The starting design was a 123-residue nanobody modelled against a cyclophilin TM1367-like domain-containing protein from Hyphomicrobiales.

Starting nanobody: QVQLVESGGGLVQAGGSLRLSCAASGATSSIVLTTWFRQAPGKEREFVAAVTWKDGTTTYLPSVKGRFTISRDNAKNTVYLQMSSLKPEDTAVYYCGGLAGYYGPYTVFRKYWGQGTQVTVSS

Target: MSTTVRITIGDTAIDAVCRDTPTARAVVEACPFTAEANVWGEEVFFSAPIDAGDEADQKQVVEPGEIAYWVQGGAIAIGFGPTPASTGDEIRLVAPTNIWADAVGDVRALKAAKAGDPVRVEAV

Structure prediction before any mutation:
Amino acid sequence: MSTTVRITIGDTAIDAVCRDTPTARAVVEACPFTAEANVWGEEVFFSAPIDAGDEADQKQVVEPGEIAYWVQGGAIAIGFGPTPASTGDEIRLVAPTNIWADAVGDVRALKAAKAGDPVRVEAV
Amino acid sequence: QVQLVESGGGLVQAGGSLRLSCAASGATSSIVLTTWFRQAPGKEREFVAAVTWKDGTTTYLPSVKGRFTISRDNAKNTVYLQMSSLKPEDTAVYYCGGLAGYYGPYTVFRKYWGQGTQVTVSS
Repeated sequence: MSTTVRITIGDTAIDAVCRDTPTARAVVEACPFTAEANVWGEEVFFSAPIDAGDEADQKQVVEPGEIAYWVQGGAIAIGFGPTPASTGDEIRLVAPTNIWADAVGDVRALKAAKAGDPVRVEAV
Repeated sequence: QVQLVESGGGLVQAGGSLRLSCAASGATSSIVLTTWFRQAPGKEREFVAAVTWKDGTTTYLPSVKGRFTISRDNAKNTVYLQMSSLKPEDTAVYYCGGLAGYYGPYTVFRKYWGQGTQVTVSS
């Protein structure tokens, strides 16, 4: 049994299927919440009002569709292509992150997101 | 508020070294990440290196990896960029940037920038 979270950034919505992780449970518990988008290359990130610690299987290089949480920054991050730190086509985040959900559909839709766009996160 | 001041730029021959400093003052406990960027004339601003303040995780632009080292001295609220094996293409104004998190009913990130320091690498 898995929970789906809808992340809306500006006019773009991404459904994310939660993994069975402490971070995912914390995100679901915090829903609904709002934030403001930030961009870094082909990555969108925003603050999440959750308290989660470092998980043993953190990743700095993520696969398309993996939805991440940056513990020190308190931020959910969604990479959809290369960032300024990337070599080649890899999606490299600024730090290792907890992976807590997998996107339904193509996260490259987030190319339309701009810094300052409103973010809403809600359980569906 | 956070203020960032860069220093250590100058003119250096190819193959040489420089150390840049980024001194932070003000509400520095809110900083989560310090980043160096650079901008050459007619080019967009380019990420160079970042360090997280709490655990010291470092991340680099691939073209500088192995030549540049970012480090922090939290007691002095200062981040350094040690540049070695400098090349003419490293010529740019180097900016120190800070990402600060402000937590409350809304968690908001603020970005802070220094004025920049010129680095010129001659052949």

All structures and binding effects described here, however plausible, were computed rather than measured. Residues were numbered sequentially along each chain, not by an antibody scheme.

The nanobody engaged the target through all three CDR loops and its framework. In CDR1, Leu33 rested on target Trp70 and Val94, while CDR2 met target Gln60, Gln72 and the Val94–Pro96 loop. CDR3 covered target Phe45, Ser47 and Gly73, and framework Phe47 lay against target Trp40, Pro84 and Ala85. Each step mutated the best nanobody so far, called the parent, and was compared with it.

Step 1 combined p.Thr57Leu and p.Thr107Ile. Thr57 in CDR2 had rested on target Ala95 and Pro96, and Thr107 in CDR3 had made a backbone hydrogen bond to target Ser47. Predicted binding was greatly reduced. No reliable complex emerged, so the loss could not be traced to either mutation.

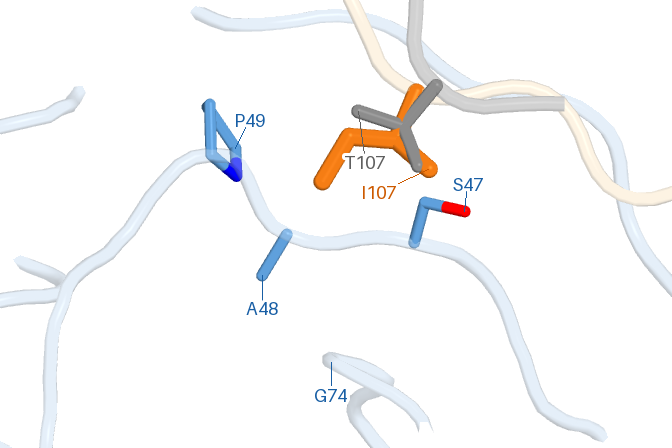
Binder mutation p.Thr107Ile near target Ser47, Ala48 and Pro49, with the old side chain gray, the new one orange and target residues blue. Throughout, dashed lines are the polar contacts of just the one model drawn; the description keeps to bonds found in a majority of the models.

Step 2 introduced p.Leu33Phe, p.Lys54Gln and p.Asp55Ser. Leu33 had contacted target Trp70 and Val94, while both CDR2 residues had hydrogen-bonded to target Gln72. The variant severely underperformed in silico and could not be placed with confidence. The larger ring at position 33 may have fitted poorly, but its effect was not isolated.

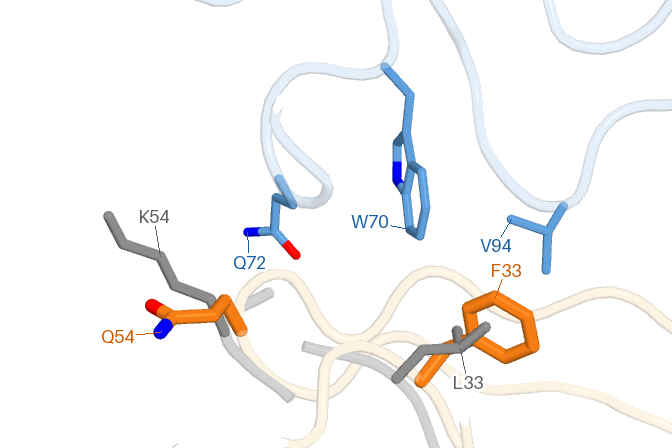
Mutations p.Leu33Phe and p.Lys54Gln with target Trp70, Gln72 and Val94.

In step 3, p.Asp55Gly and p.Tyr103Asn replaced residues that had hydrogen-bonded to target Gln72 and the Gly73 backbone, respectively. Predicted binding was essentially unchanged, and the parent was retained. Both original interactions faded, but binder Thr52 formed a hydrogen bond to target Gln72 and binder Leu99 reached target Phe45, possibly compensating.

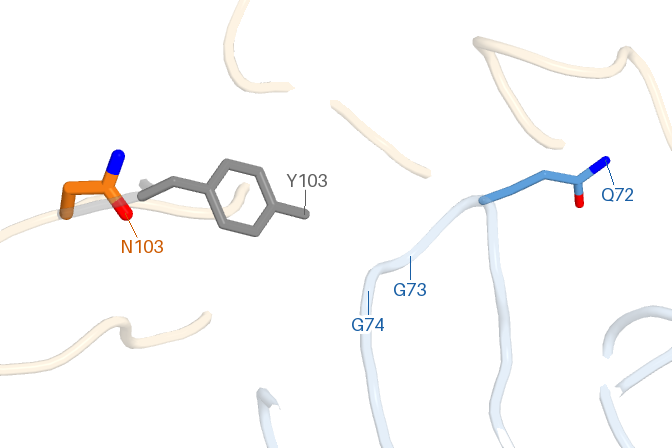
Mutation p.Tyr103Asn beside target Gln72, Gly73 and Gly74.

Step 4 paired p.Lys54Leu with p.Thr107Leu, at positions that had made backbone hydrogen bonds to target Gln72 and Ser47. The pair was predicted to weaken binding. The binding geometry was too uncertain to support a structural explanation.

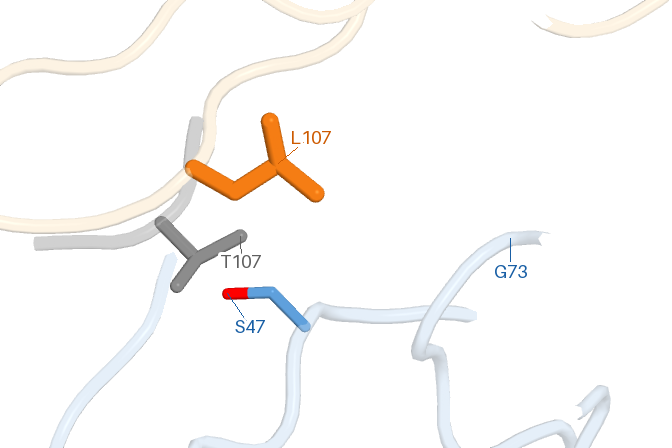
Mutation p.Thr107Leu with target Ser47 and Gly73.

Step 5 comprised p.Asp55Ser, p.Thr57Ser and p.Phe109Ile. On the target, Asp55 had contacted Gln72, Thr57 had met Ala95 and Pro96, and Phe109 of CDR3 had nestled among Phe45, Ser47, Gly73 and Ala75. The combination was predicted to be neutral and was not kept. The smaller side chains only grazed the target, although a new contact between binder Val32 and target Gln72 may have offset some of the lost packing.

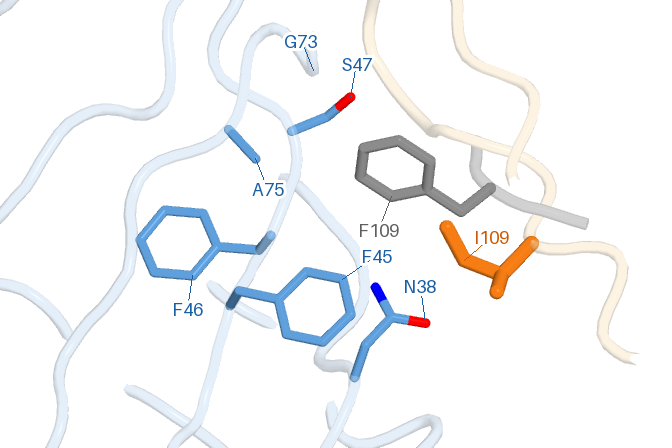
Mutation p.Phe109Ile among target Asn38, Phe45, Ser47 and Ala75.

Step 6 tested p.Ala50Arg alone, at a CDR2 position in marginal contact with target Val94. It was predicted to be strongly deleterious, and no dependable pose was obtained. A long, charged side chain probably could not be accommodated where a methyl group had faced a hydrophobic surface.

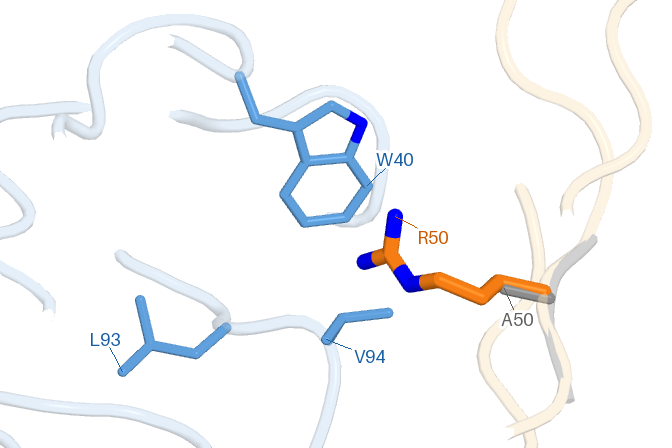
Mutation p.Ala50Arg, overlaid on the parent's pose, with target Trp40, Leu93 and Val94.

Step 7 brought together p.Thr59Ile, p.Tyr103His and p.Phe109Val. Thr59 had hydrogen-bonded to target Gln60 and the Val94 backbone, Tyr103 had bonded to target Gly73, and Phe109 had covered the patch around target Phe45. Predicted binding was sharply reduced, with no well-defined complex. Loss of the threonine hydroxyl and loss of the phenyl ring were both plausible causes, but they could not be separated.

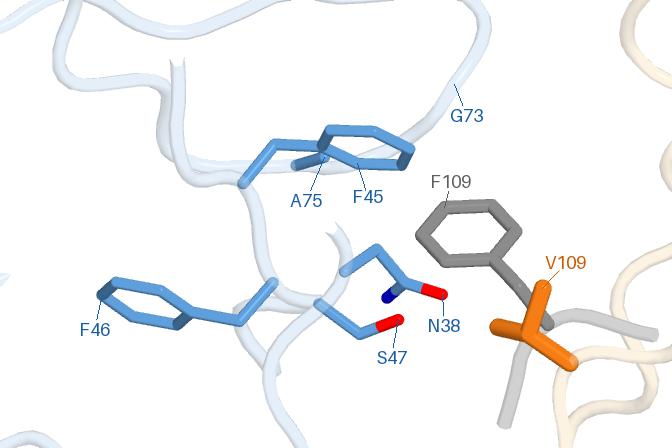
Mutation p.Phe109Val, overlaid on the parent's pose, with target Phe45, Ser47 and Ala75.

In step 8, p.Lys111Trp replaced a CDR3 lysine that had only brushed target Asn38. The variant far outperformed the parent in silico and took its place. Trp111 lay against target Trp40, and binder Phe37 and Leu99 gained contacts with target Pro84 and Phe45, respectively. Burying one broad aromatic surface against another probably outweighed the accompanying loss of CDR2 backbone hydrogen bonds to target Gln72.

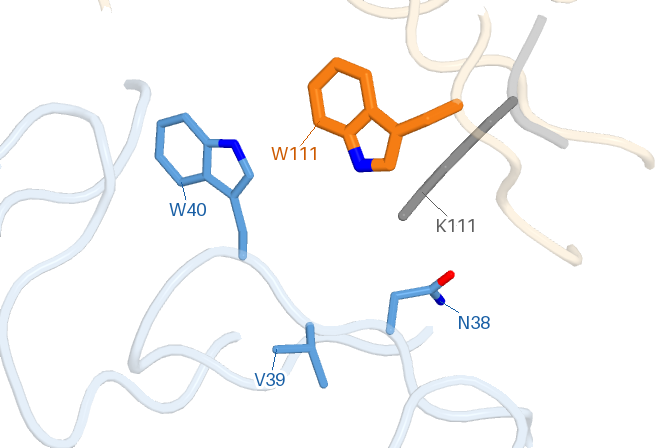
Mutation p.Lys111Trp beside target Asn38, Val39 and Trp40.

Step 9 applied p.Phe109Ile alone to this parent, in which the ring had touched target Asn38, Phe45, Ser47 and Ala75. The mutation was predicted to weaken binding substantially. Ile109 made a backbone hydrogen bond to target Asn38 and met Gly73, but lost the ring's packing. Because the same mutation had been tolerated in step 5, the value of the ring apparently depended on the surrounding sequence.

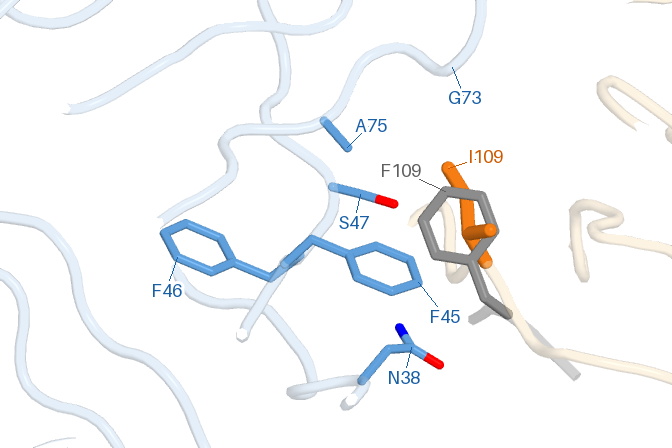
Mutation p.Phe109Ile with target Asn38, Phe45, Ser47 and Gly73.

Step 10 made the single change p.Lys54His, where the lysine now only skimmed target Gln72. Predicted binding was markedly reduced. Histidine was similarly peripheral, and binder Asp55 even gained a hydrogen bond to that glutamine, so the contacts did not explain the result.

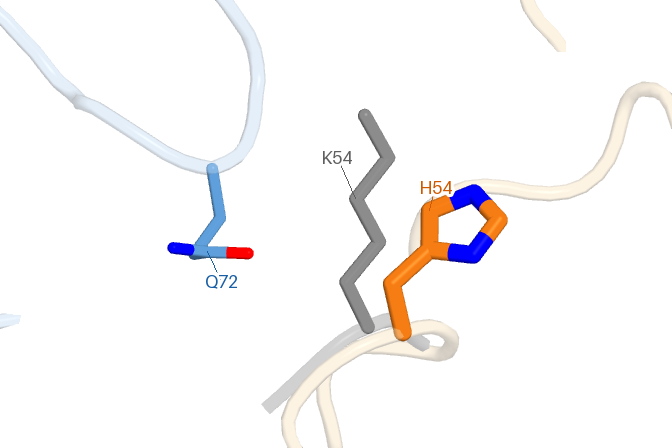
Mutation p.Lys54His next to target Gln72.

Step 11 combined p.Asp55Asn and p.Thr57Tyr. Binder Asp55 had touched target Gln72 while lying near the like-charged target Asp54, and Thr57 had scarcely reached target Ala95 and Pro96. Predicted binding was improved, and both mutations were carried forward. Asn55 kept the Gln72 contact without the negative charge, while Tyr57 spread across target Gln60, Ala95 and Pro96 and hydrogen-bonded to Gln60. Relief of repulsion, fuller coverage of the target loops, or both could have accounted for the gain.

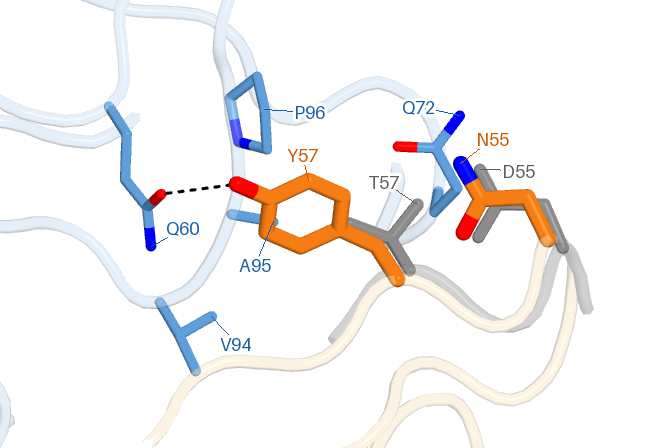
Mutations p.Thr57Tyr and p.Asp55Asn with target Gln60, Gln72, Ala95 and Pro96.

In step 12, p.Gly101Arg added a long side chain at a CDR3 position that had lacked any persistent target contact. The change was predicted to be neutral, and the parent stood. Arg101 hydrogen-bonded to target Ser47 and the backbone of Gly73 and Gly74. The cost of ordering and desolvating a flexible, charged group may have cancelled the benefit.

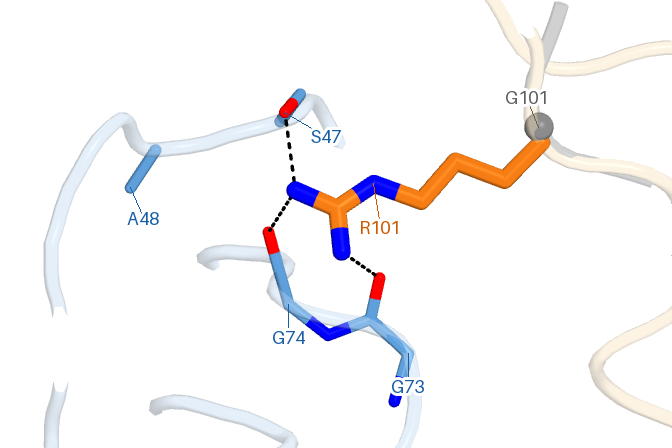
Mutation p.Gly101Arg near target Ser47, Gly73 and Gly74.

Step 13 introduced p.Tyr57Ser, p.Thr107Tyr and p.Trp111Leu. On the target, Tyr57 had engaged Gln60, Ala95 and Pro96, Thr107 had lightly touched Ser47, and Trp111 had leaned on Trp40. This variant underperformed in silico by a wide margin. Tyr107 reached target Ser47 and Pro49, but Ser57 retained little contact and Leu111 no stable contact, suggesting that the added ring could not replace those removed.

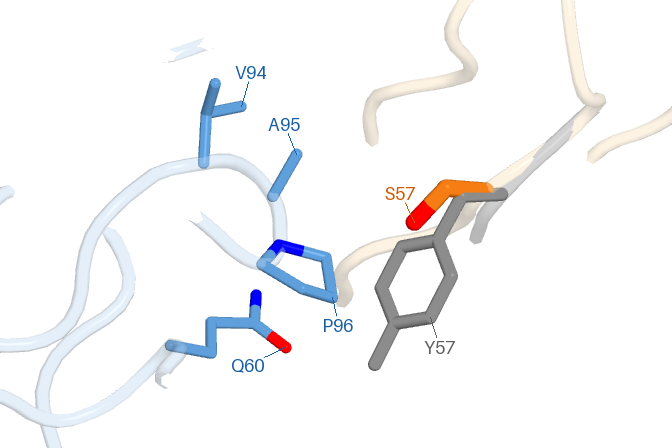
Mutation p.Tyr57Ser with target Gln60, Ala95 and Pro96.

Step 14 consisted of p.Leu33Ile, p.Lys54Arg and p.Tyr57Asn. Leu33 had rested on target Trp70 and Val94, Lys54 on target Gln72, and Tyr57 on target Gln60, Ala95 and Pro96. The set was predicted to be highly deleterious. Ile33 kept the same partners, but Arg54 made only glancing contact and Asn57 hydrogen-bonded to target Asp54 instead. Binder Phe47 also left target Trp40 and Pro84, and binder Thr59 lost its bond to target Gln60, suggesting an unfavorable shift of the whole nanobody.

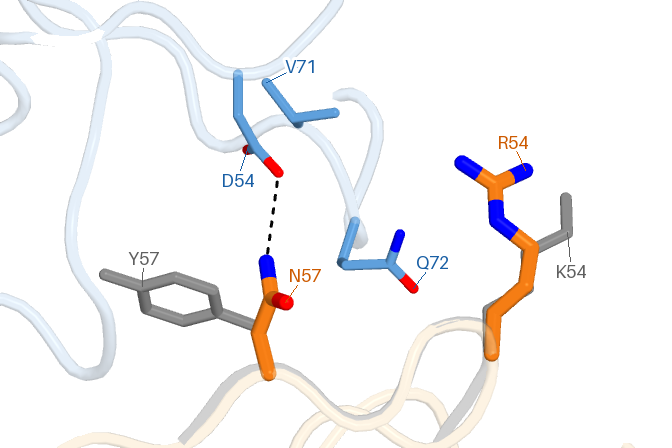
Mutations p.Tyr57Asn and p.Lys54Arg, with the parent overlaid on the new pose, near target Asp54, Val71 and Gln72.

Step 15 tested p.Thr107Ile alone, where threonine had been in faint contact with target Ser47. Predicted binding was about the same, so the mutation was not adopted. Ile107 sat more closely against that serine and binder Phe109 reached target Phe46, but nonpolar packing on a small polar residue presumably offered little. This pointed toward p.Thr57Leu as the liability in step 1, although the parents differed.

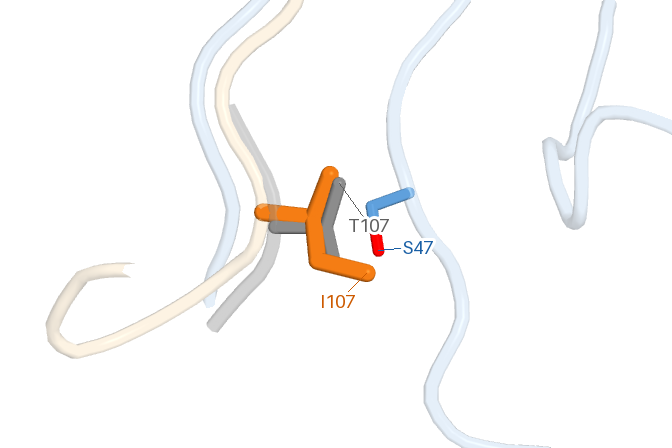
Mutation p.Thr107Ile beside target Ser47.

Step 16 combined p.Thr52Val, p.Gly101Arg and p.Tyr106Ile. Thr52 in CDR2 had grazed target Trp70 and Ala95, Gly101 had no regular partner, and Tyr106 in CDR3 had lain on target Ala35 and Glu36. Together they were predicted to strengthen binding, and the variant became the parent. Val52 settled against target Trp70 and Gln72, Arg101 hydrogen-bonded to the target Gly73 backbone, and Ile106 kept the Ala35 contact. Exchanging a hydroxyl for a methyl beside a tryptophan was a plausible source of the gain, since p.Gly101Arg alone had been neutral, but neither of the other mutations was tested separately.

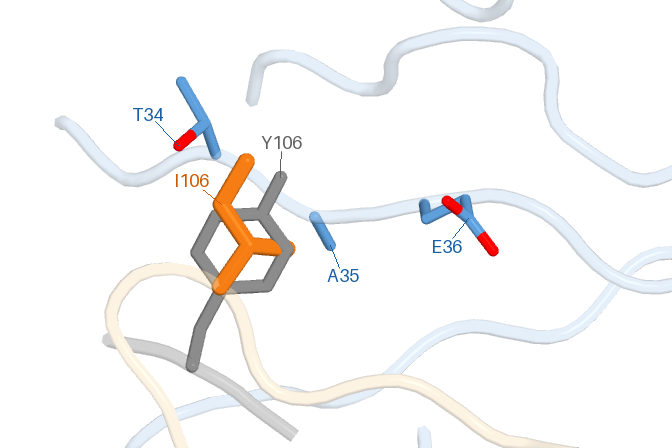
Mutation p.Tyr106Ile along target Thr34, Ala35 and Glu36.

Step 17 introduced p.Leu33Val, p.Asn55Ile and p.Val108Ile. Leu33 had contacted target Trp70 and Val94, Asn55 target Gln72, and Val108 of CDR3 target Glu36. Predicted binding was reduced. Each new residue kept those partners and binder Arg101 gained a hydrogen bond to the target Gln72 backbone. However, binder Val52 and Lys54 drew away from target Trp70 and Gln72, respectively, and binder Phe109 lost a backbone hydrogen bond to target Asn38. The penalty may therefore have arisen indirectly, through loosening of neighboring contacts.

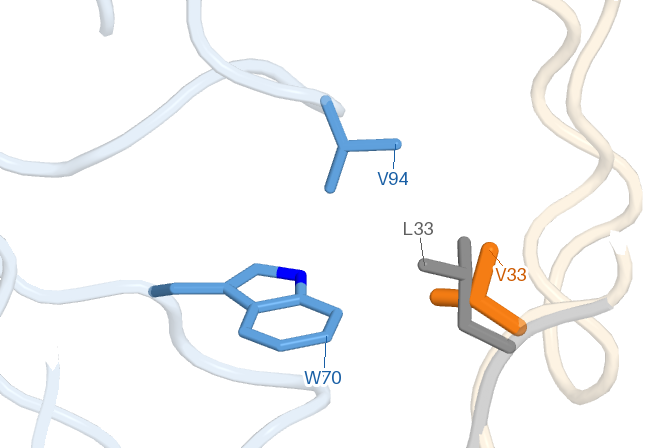
Mutation p.Leu33Val with target Trp70 and Val94.

The best design overall came from step 16. It carried p.Thr52Val, p.Asp55Asn, p.Thr57Tyr, p.Gly101Arg, p.Tyr106Ile and p.Lys111Trp, had a confidently modelled interface, and far outperformed the starting nanobody in silico.

Final nanobody: QVQLVESGGGLVQAGGSLRLSCAASGATSSIVLTTWFRQAPGKEREFVAAVVWKNGYTTYLPSVKGRFTISRDNAKNTVYLQMSSLKPEDTAVYYCGGLARYYGPITVFRWYWGQGTQVTVSS

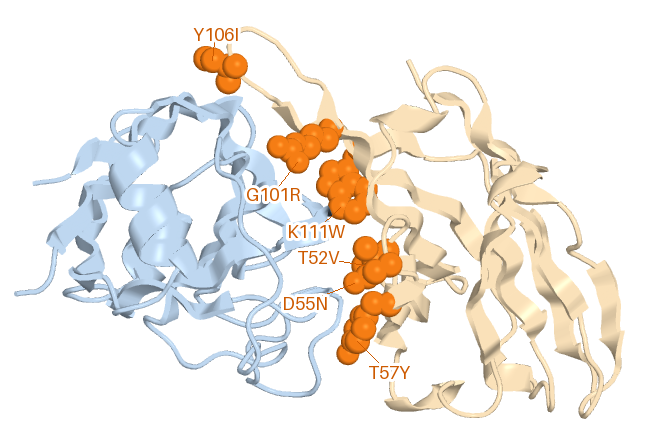
The whole final complex, with the target pale blue, the binder pale orange and side chains that differ from the start as orange spheres.

Overall, the predictions favored aromatic binder side chains on separate patches of the target. The clearest case was tryptophan at position 111 against target Trp40. Once it was present, phenylalanine at 109, over target Phe45 and Ala75, was strongly preferred to isoleucine. Tyrosine at 57, spanning target Gln60, Ala95 and Pro96, was favored together with an uncharged asparagine at 55, where aspartate had lain near target Asp54.

Around these sites, the favored design placed nonpolar Val32, Leu33, Val52 and Leu99 on target Trp70, and framework Phe37 and Phe47 on target Pro84. Its polar contacts included Thr59 hydrogen-bonding to target Gln60 and the Val94 backbone, and Arg110 forming a salt bridge with target Glu36, although neither position was tested alone.

The predictions disfavored arginine at binder position 50, histidine at 54, and combinations that removed Tyr57 or Trp111. Every variant that replaced Leu33 or Lys54 underperformed in silico, though usually alongside other mutations. Added contacts near target Ser47, from arginine at 101 or isoleucine at 107, did not by themselves improve predicted binding.